Side-chain changes in a nanobody against a barstar domain protein

The target is a barstar (barnase inhibitor) domain-containing protein from Lactiplantibacillus.

Target sequence: MKKNTISYVDKVELVSLKERLNDLNYFVVTIPGKKICTFRQYLNFMGKKFKMPDYAGFAAYSDWMTDLSWIPNQKIAVIINEYGRFMNKKPKLKSLIMDSFEDDILPFWEKDVVQFMVGGKPRIFEVYIVK

Starting nanobody, numbered sequentially along the chain: DVQLVESGGGSVQAGGSLRLSCAASGKTYRLKKMGWFRQAPGKEREGVAAGGVASGSTYYADSVKGRFTVSLDNAENTVYLQMNSLKPEDTALYYCAALYWGPRDDGEGRTSIYWGQGTQVTVSS

Nothing here rests on a binding measurement; every structure and every effect is a prediction.

Should the binder's glycine 109 be changed to arginine, recognition of the target is predicted to continue essentially unaltered. Gly109, in CDR3, only grazes the target's Asp103. Arginine could pair with an acidic residue, but it finds no steady partner, and the binder's Pro103 loses contact with the target's Leu96. The starting design remains the reference, the best design so far, on which each mutant is built.

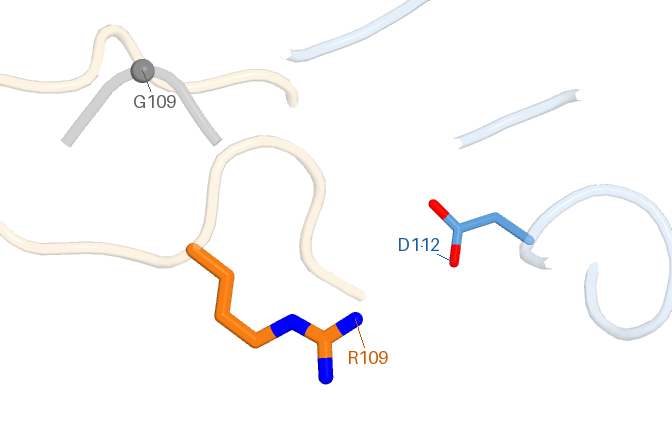
Glycine 109 to arginine near the target's Asp112, with the old binder laid onto the new pose, the old residue gray, the new one orange and the target blue. Dashes in these pictures mark polar contacts in a single prediction; the discussion ignores those that don't recur across predictions.

The interaction made by the methionine 34 to isoleucine mutant gains predicted strength over the reference. Both side chains, in CDR1, just brush the target's Phe116, while the binder's Tyr59 now packs against the target's Val118. The direct contacts explain little; perhaps the stiffer, branched isoleucine settles the neighboring loops. This mutant becomes the reference.

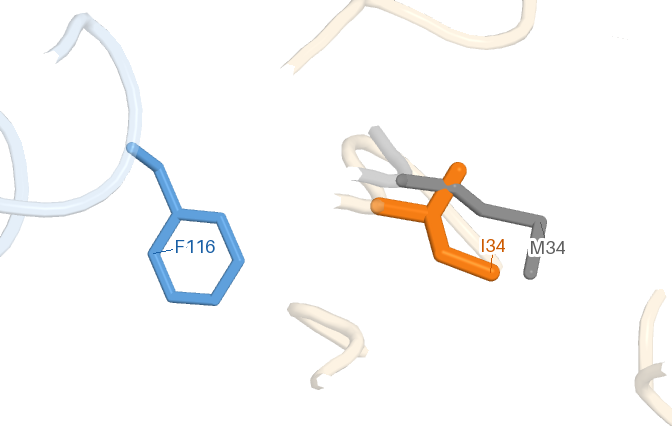
Methionine 34 to isoleucine, beside the target's Phe116.

What changing lysine 32 to asparagine does to predicted binding is weaken it greatly. Lys32, in CDR1, hydrogen bonds to the target's Ser62 and Thr66 and forms a salt bridge with its Asp104. The shorter, neutral asparagine keeps the bond to the Ser62 backbone and rests against Asp63, but lets go of Thr66 and Asp104. In this setting, the loss probably leaves that patch poorly covered. The change is set aside.

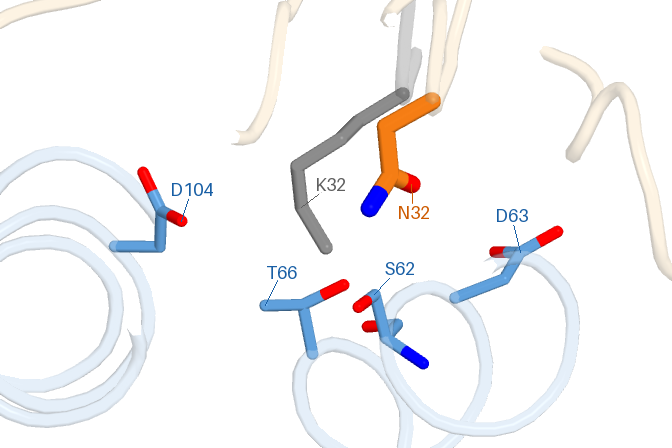
Lysine 32 to asparagine, with the target's Ser62, Asp63, Thr66 and Asp104.

Changing tryptophan 101 to phenylalanine renders the binder far less potent at binding the target in the model. Trp101, in CDR3, spreads across the target's Phe58, Leu96, Ser100, Asp103 and Asp104. The mutant cannot be placed reliably on the target, so we can only infer that the smaller ring, with its present neighbors, fails to replace that packing. The reference stands.

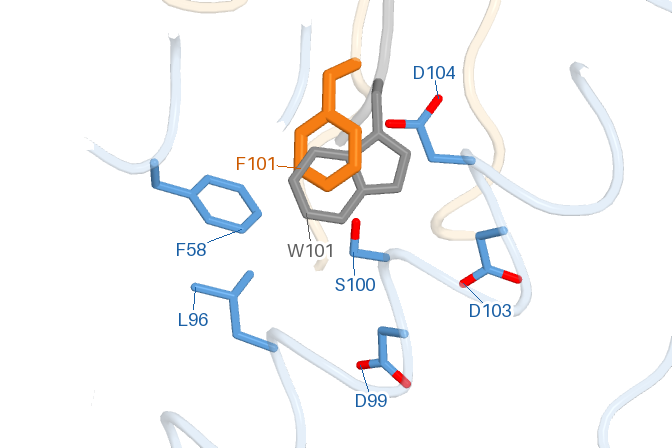
Tryptophan 101 to phenylalanine, with the target's Phe58, Leu96, Asp99, Ser100, Asp103 and Asp104.

Should serine 55 become tyrosine, recognition is expected to deteriorate sharply. Ser55, in CDR2, hydrogen bonds to the target's Asp63 through both backbone and side chain, and lies against Trp64. No trustworthy complex emerges with tyrosine, whose ring is probably too bulky for so close an approach. Serine stays.

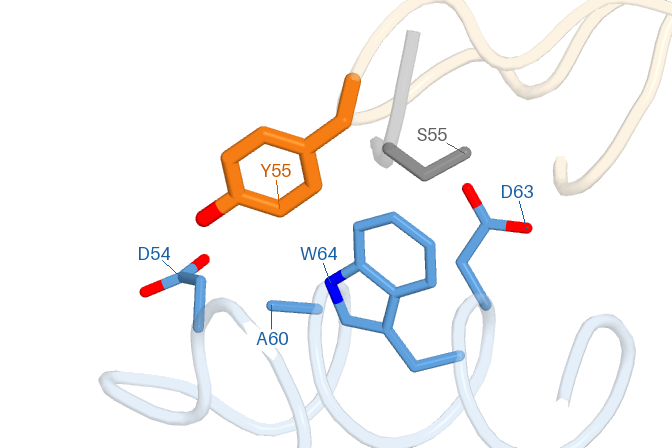
Serine 55 to tyrosine, laid onto the earlier design's pose, with the target's Asp54, Ala60, Asp63 and Trp64.

The mutant combining valine 53 to arginine with leucine 99 to isoleucine loses much of the reference's predicted strength. Val53, in CDR2, has only glancing contact with the target's Asp63, while Leu99, in CDR3, packs against its Phe108 and Phe116. The mutant's placement is uncertain. Arginine may crowd the loop, or isoleucine may fit the rings poorly; we cannot separate the two, and neither is kept.

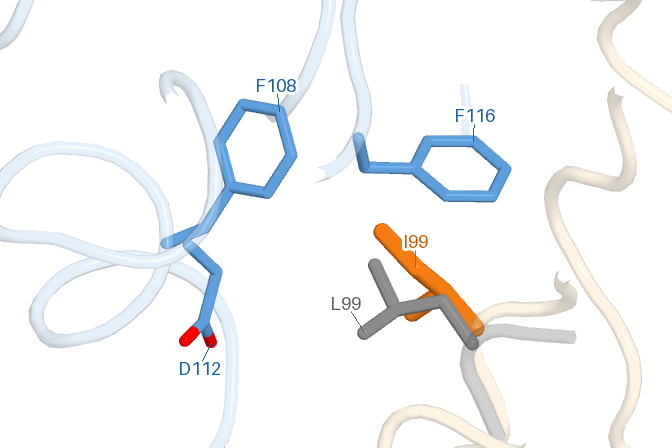
Leucine 99 to isoleucine, with the target's Phe108, Asp112 and Phe116.

What lysine 32 to asparagine and tryptophan 101 to phenylalanine do together is strengthen predicted binding. Asn32 hydrogen bonds to the target's Thr66. Phe101 leaves the tryptophan's broad patch and packs on Thr66 and Asp104, where Lys32 used to lie. The gain comes despite losing the salt bridges from Lys32 to the target's Asp104 and from the binder's Arg104 to the target's Asp99.

Each change alone is strongly unfavorable in the same background, so the benefit belongs to the pair. Plausibly, the shorter residue at 32 frees a space that phenylalanine then fills. The double mutant becomes the reference.

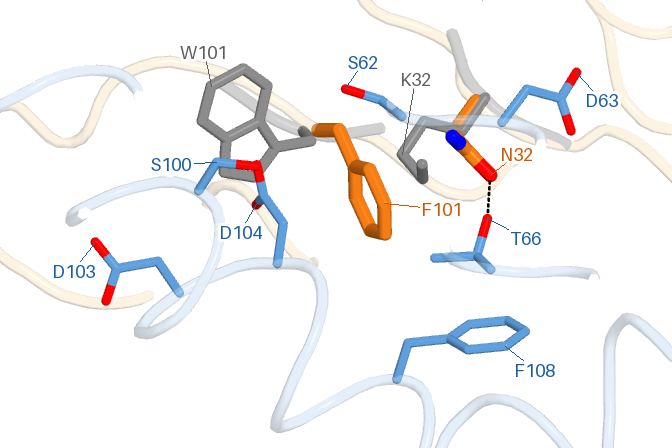
Tryptophan 101 to phenylalanine and lysine 32 to asparagine, with target residues including Ser62, Thr66, Asp104 and Phe108.

Changing leucine 99 to valine and isoleucine 113 to phenylalanine renders the binder a much weaker predicted partner. In the reference, Leu99 packs on the target's Phe108, Asp112 and Phe116, and Ile113, also in CDR3, meets Phe116. The mutant has no dependable binding mode. Shortening one side chain or enlarging the other could spoil this hydrophobic fit, and both changes are dropped.

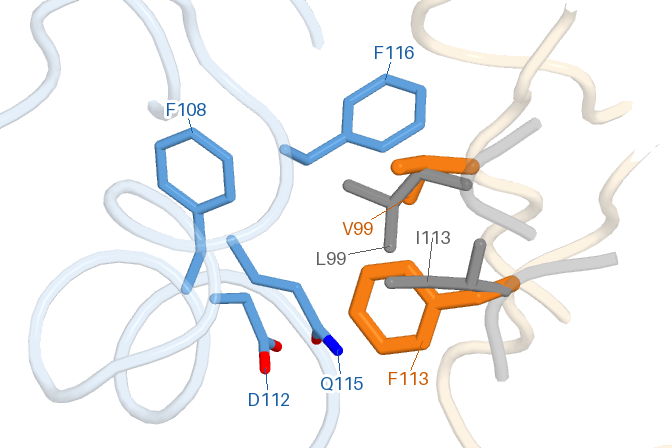
Isoleucine 113 to phenylalanine and leucine 99 to valine, with the target's Phe108, Asp112, Gln115 and Phe116.

Should glycine 52 be replaced by arginine, predicted recognition will deteriorate severely. Gly52, in CDR2, skims the target's Asp63. A positive charge might seem to suit that neighbor, yet the model finds no convincing complex. There may be no room for arginine, or the loop may need glycine's flexibility. Glycine is retained.

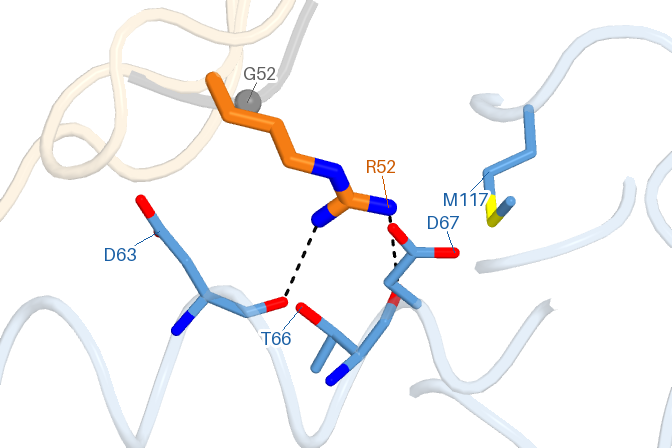
Glycine 52 to arginine, with the target's Asp63, Thr66, Asp67 and Met117.

The interaction made by the mutant with leucine 99 to valine and glycine 102 to leucine falls far below the reference in predicted strength. Gly102, in CDR3, lightly touches the target's Asp104, and again the mutant's position is unresolved. Valine may fall short of the target's Phe108 and Phe116, or leucine may crowd Asp104. Valine is never tested alone, so the cause stays open. Neither change is kept.

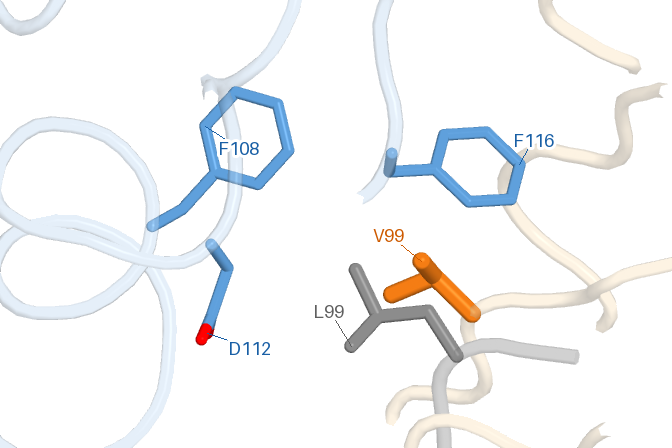
Leucine 99 to valine, with the target's Phe108, Asp112 and Phe116.

What changing alanine 98 to proline does is greatly weaken computed binding. Ala98, at the base of CDR3, hardly contacts the target's Phe116, and the mutant yields no reliable complex. Proline restricts the backbone and removes its amide hydrogen, which could displace the adjoining Leu99 and the loop beyond. Alanine remains.

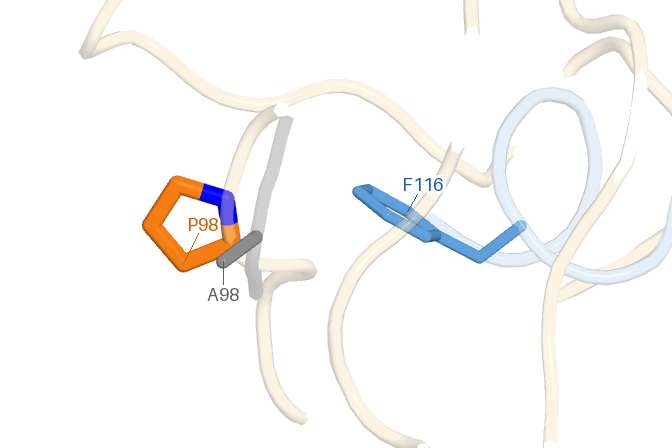
Alanine 98 to proline, laid onto the earlier design's pose, with the target's Phe116.

Changing serine 57 to glycine renders the binder less potent in the prediction. Ser57, in CDR2, hydrogen bonds to the target's Asp67. Glycine loses that bond and merely grazes the target's Trp64, while the binder's Ala54 stops packing on Asp63. The hydroxyl seems to help fasten the loop to this acidic stretch, and serine is kept.

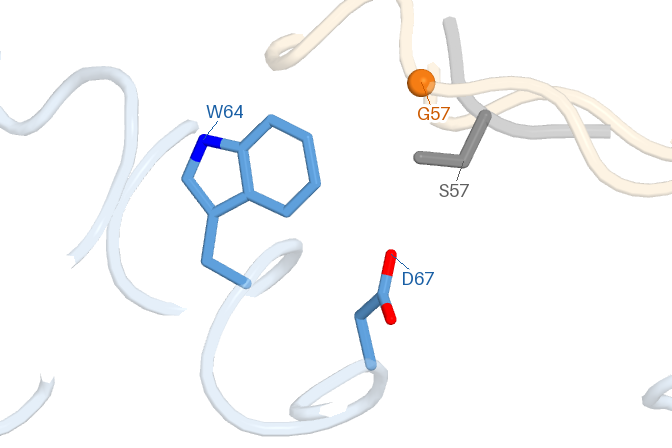
Serine 57 to glycine, with the target's Trp64 and Asp67.

Should asparagine 32 become leucine, recognition is predicted to deteriorate greatly. Leucine packs against the target's Ser62, Asp63 and Thr66, but cannot make asparagine's hydrogen bond to Thr66. The binder's Lys33 also loses its bond to the Thr66 backbone, and Ser57 its bond to Asp67. Nonpolar packing appears a poor trade for hydrogen bonds here. Asn32 stays.

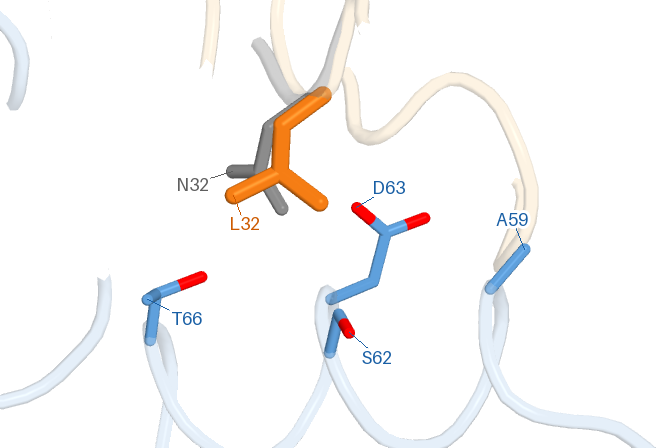
Asparagine 32 to leucine, with the target's Ala59, Ser62, Asp63 and Thr66.

The interaction made by the serine 55 to asparagine mutant gains predicted strength over the reference. Asn55 preserves the backbone bond to the target's Asp63 and the packing on Asp63 and Trp64, although serine's side-chain bond disappears, as does the salt bridge from the binder's Lys33 to Asp63. Meanwhile Asn32 gains a hydrogen bond to Asp63, and the binder's Thr111 bonds to the target's Lys111 and Asp112. The benefit may come from a small resettling of the whole interface. This mutant becomes the reference.

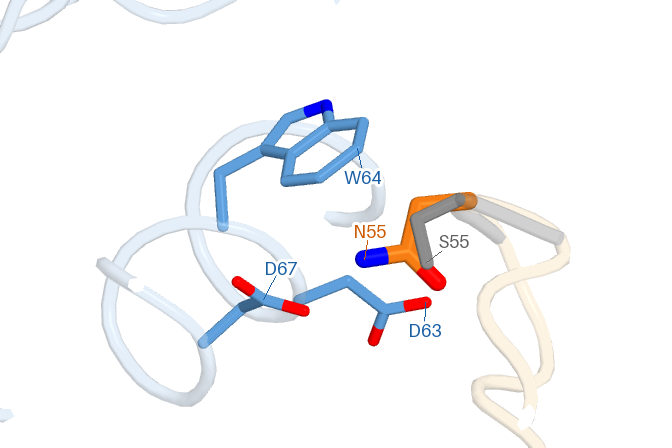
Serine 55 to asparagine, with the target's Asp63, Trp64 and Asp67.

What asparagine 55 to aspartate and leucine 99 to lysine do together is weaken predicted binding drastically. No credible complex is found. Aspartate would bring a negative charge beside the target's Asp63, and lysine would put a charge against its Phe108 and Phe116, albeit near Asp112. Either could be responsible, and both are discarded.

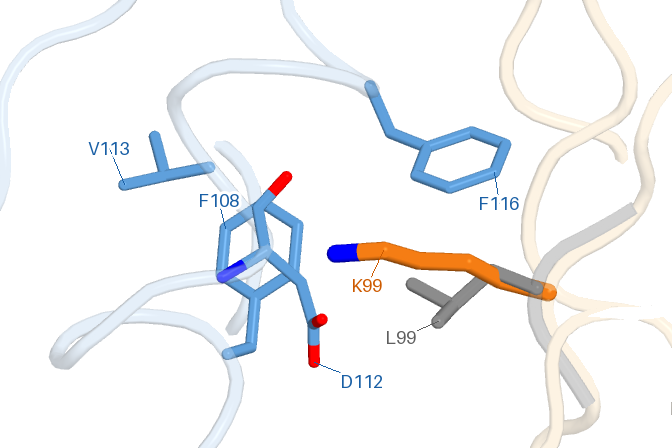
Leucine 99 to lysine, laid onto the earlier design's pose, with the target's Phe108, Asp112, Val113 and Phe116.

Changing threonine 111 to serine renders the binder neither appreciably more nor less potent in the model. Thr111, in CDR3, packs on the target's Asp104 and Pro107 and hydrogen bonds to its Lys111 and Asp112. Serine retains only the Asp112 bond, and the binder's Arg110 leaves the target's Asp103. The lost contacts apparently contribute little. The reference is unchanged.

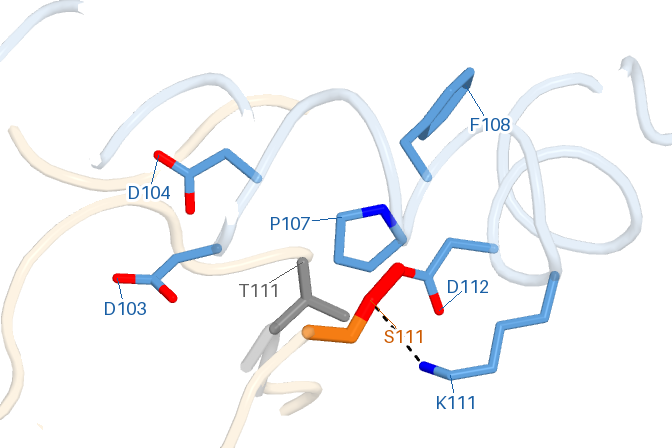
Threonine 111 to serine, with the target's Asp103, Asp104, Pro107, Phe108, Lys111 and Asp112.

The best design overall carries lysine 32 to asparagine, methionine 34 to isoleucine, serine 55 to asparagine and tryptophan 101 to phenylalanine. Its interface is modelled with confidence, and it is predicted to bind far better than the start.

Final sequence: DVQLVESGGGSVQAGGSLRLSCAASGKTYRLNKIGWFRQAPGKEREGVAAGGVANGSTYYADSVKGRFTVSLDNAENTVYLQMNSLKPEDTALYYCAALYFGPRDDGEGRTSIYWGQGTQVTVSS

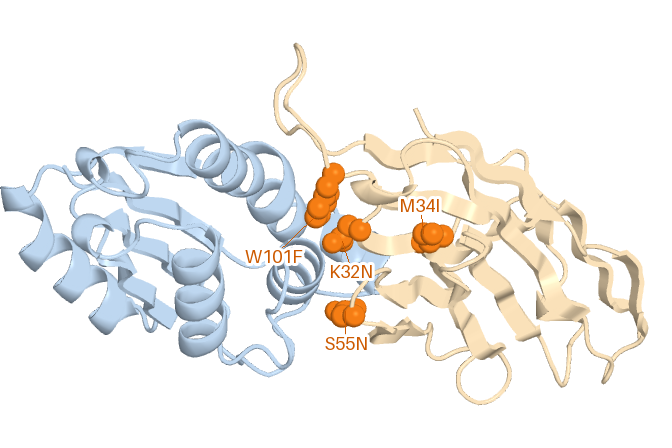
The whole final complex, with the target pale blue, the binder pale orange and the side chains that differ from the start as orange spheres.

The predictions favor a binder that serves two largely helical surfaces. The target's Asp63, Thr66 and Asp67 call for hydrogen bonds, supplied by the binder's Asn32, Lys33, Ser57, Tyr59 and the backbone of residues 53 to 55. Compact, neutral, polar side chains suit positions 55 and 57. The target's Phe108, Phe116, Met117 and Val118 call for nonpolar packing, supplied chiefly by the binder's Phe37, Tyr59, Leu99 and Ile113, with isoleucine preferred nearby at 34. Between these surfaces, Phe101 covers the target's Thr66 and Asp104, and it is favored only together with Asn32.

The predictions argue against arginine at 52, tyrosine at 55, glycine at 57, proline at 98 and leucine at 32. Leucine is the cautious choice at 99, although its replacements all come with a second change. Positions 109 and 111 tolerate the changes tried. Acidic as this surface is, the predictions favor a close fit and well-placed hydrogen bonds over simply adding positive charge.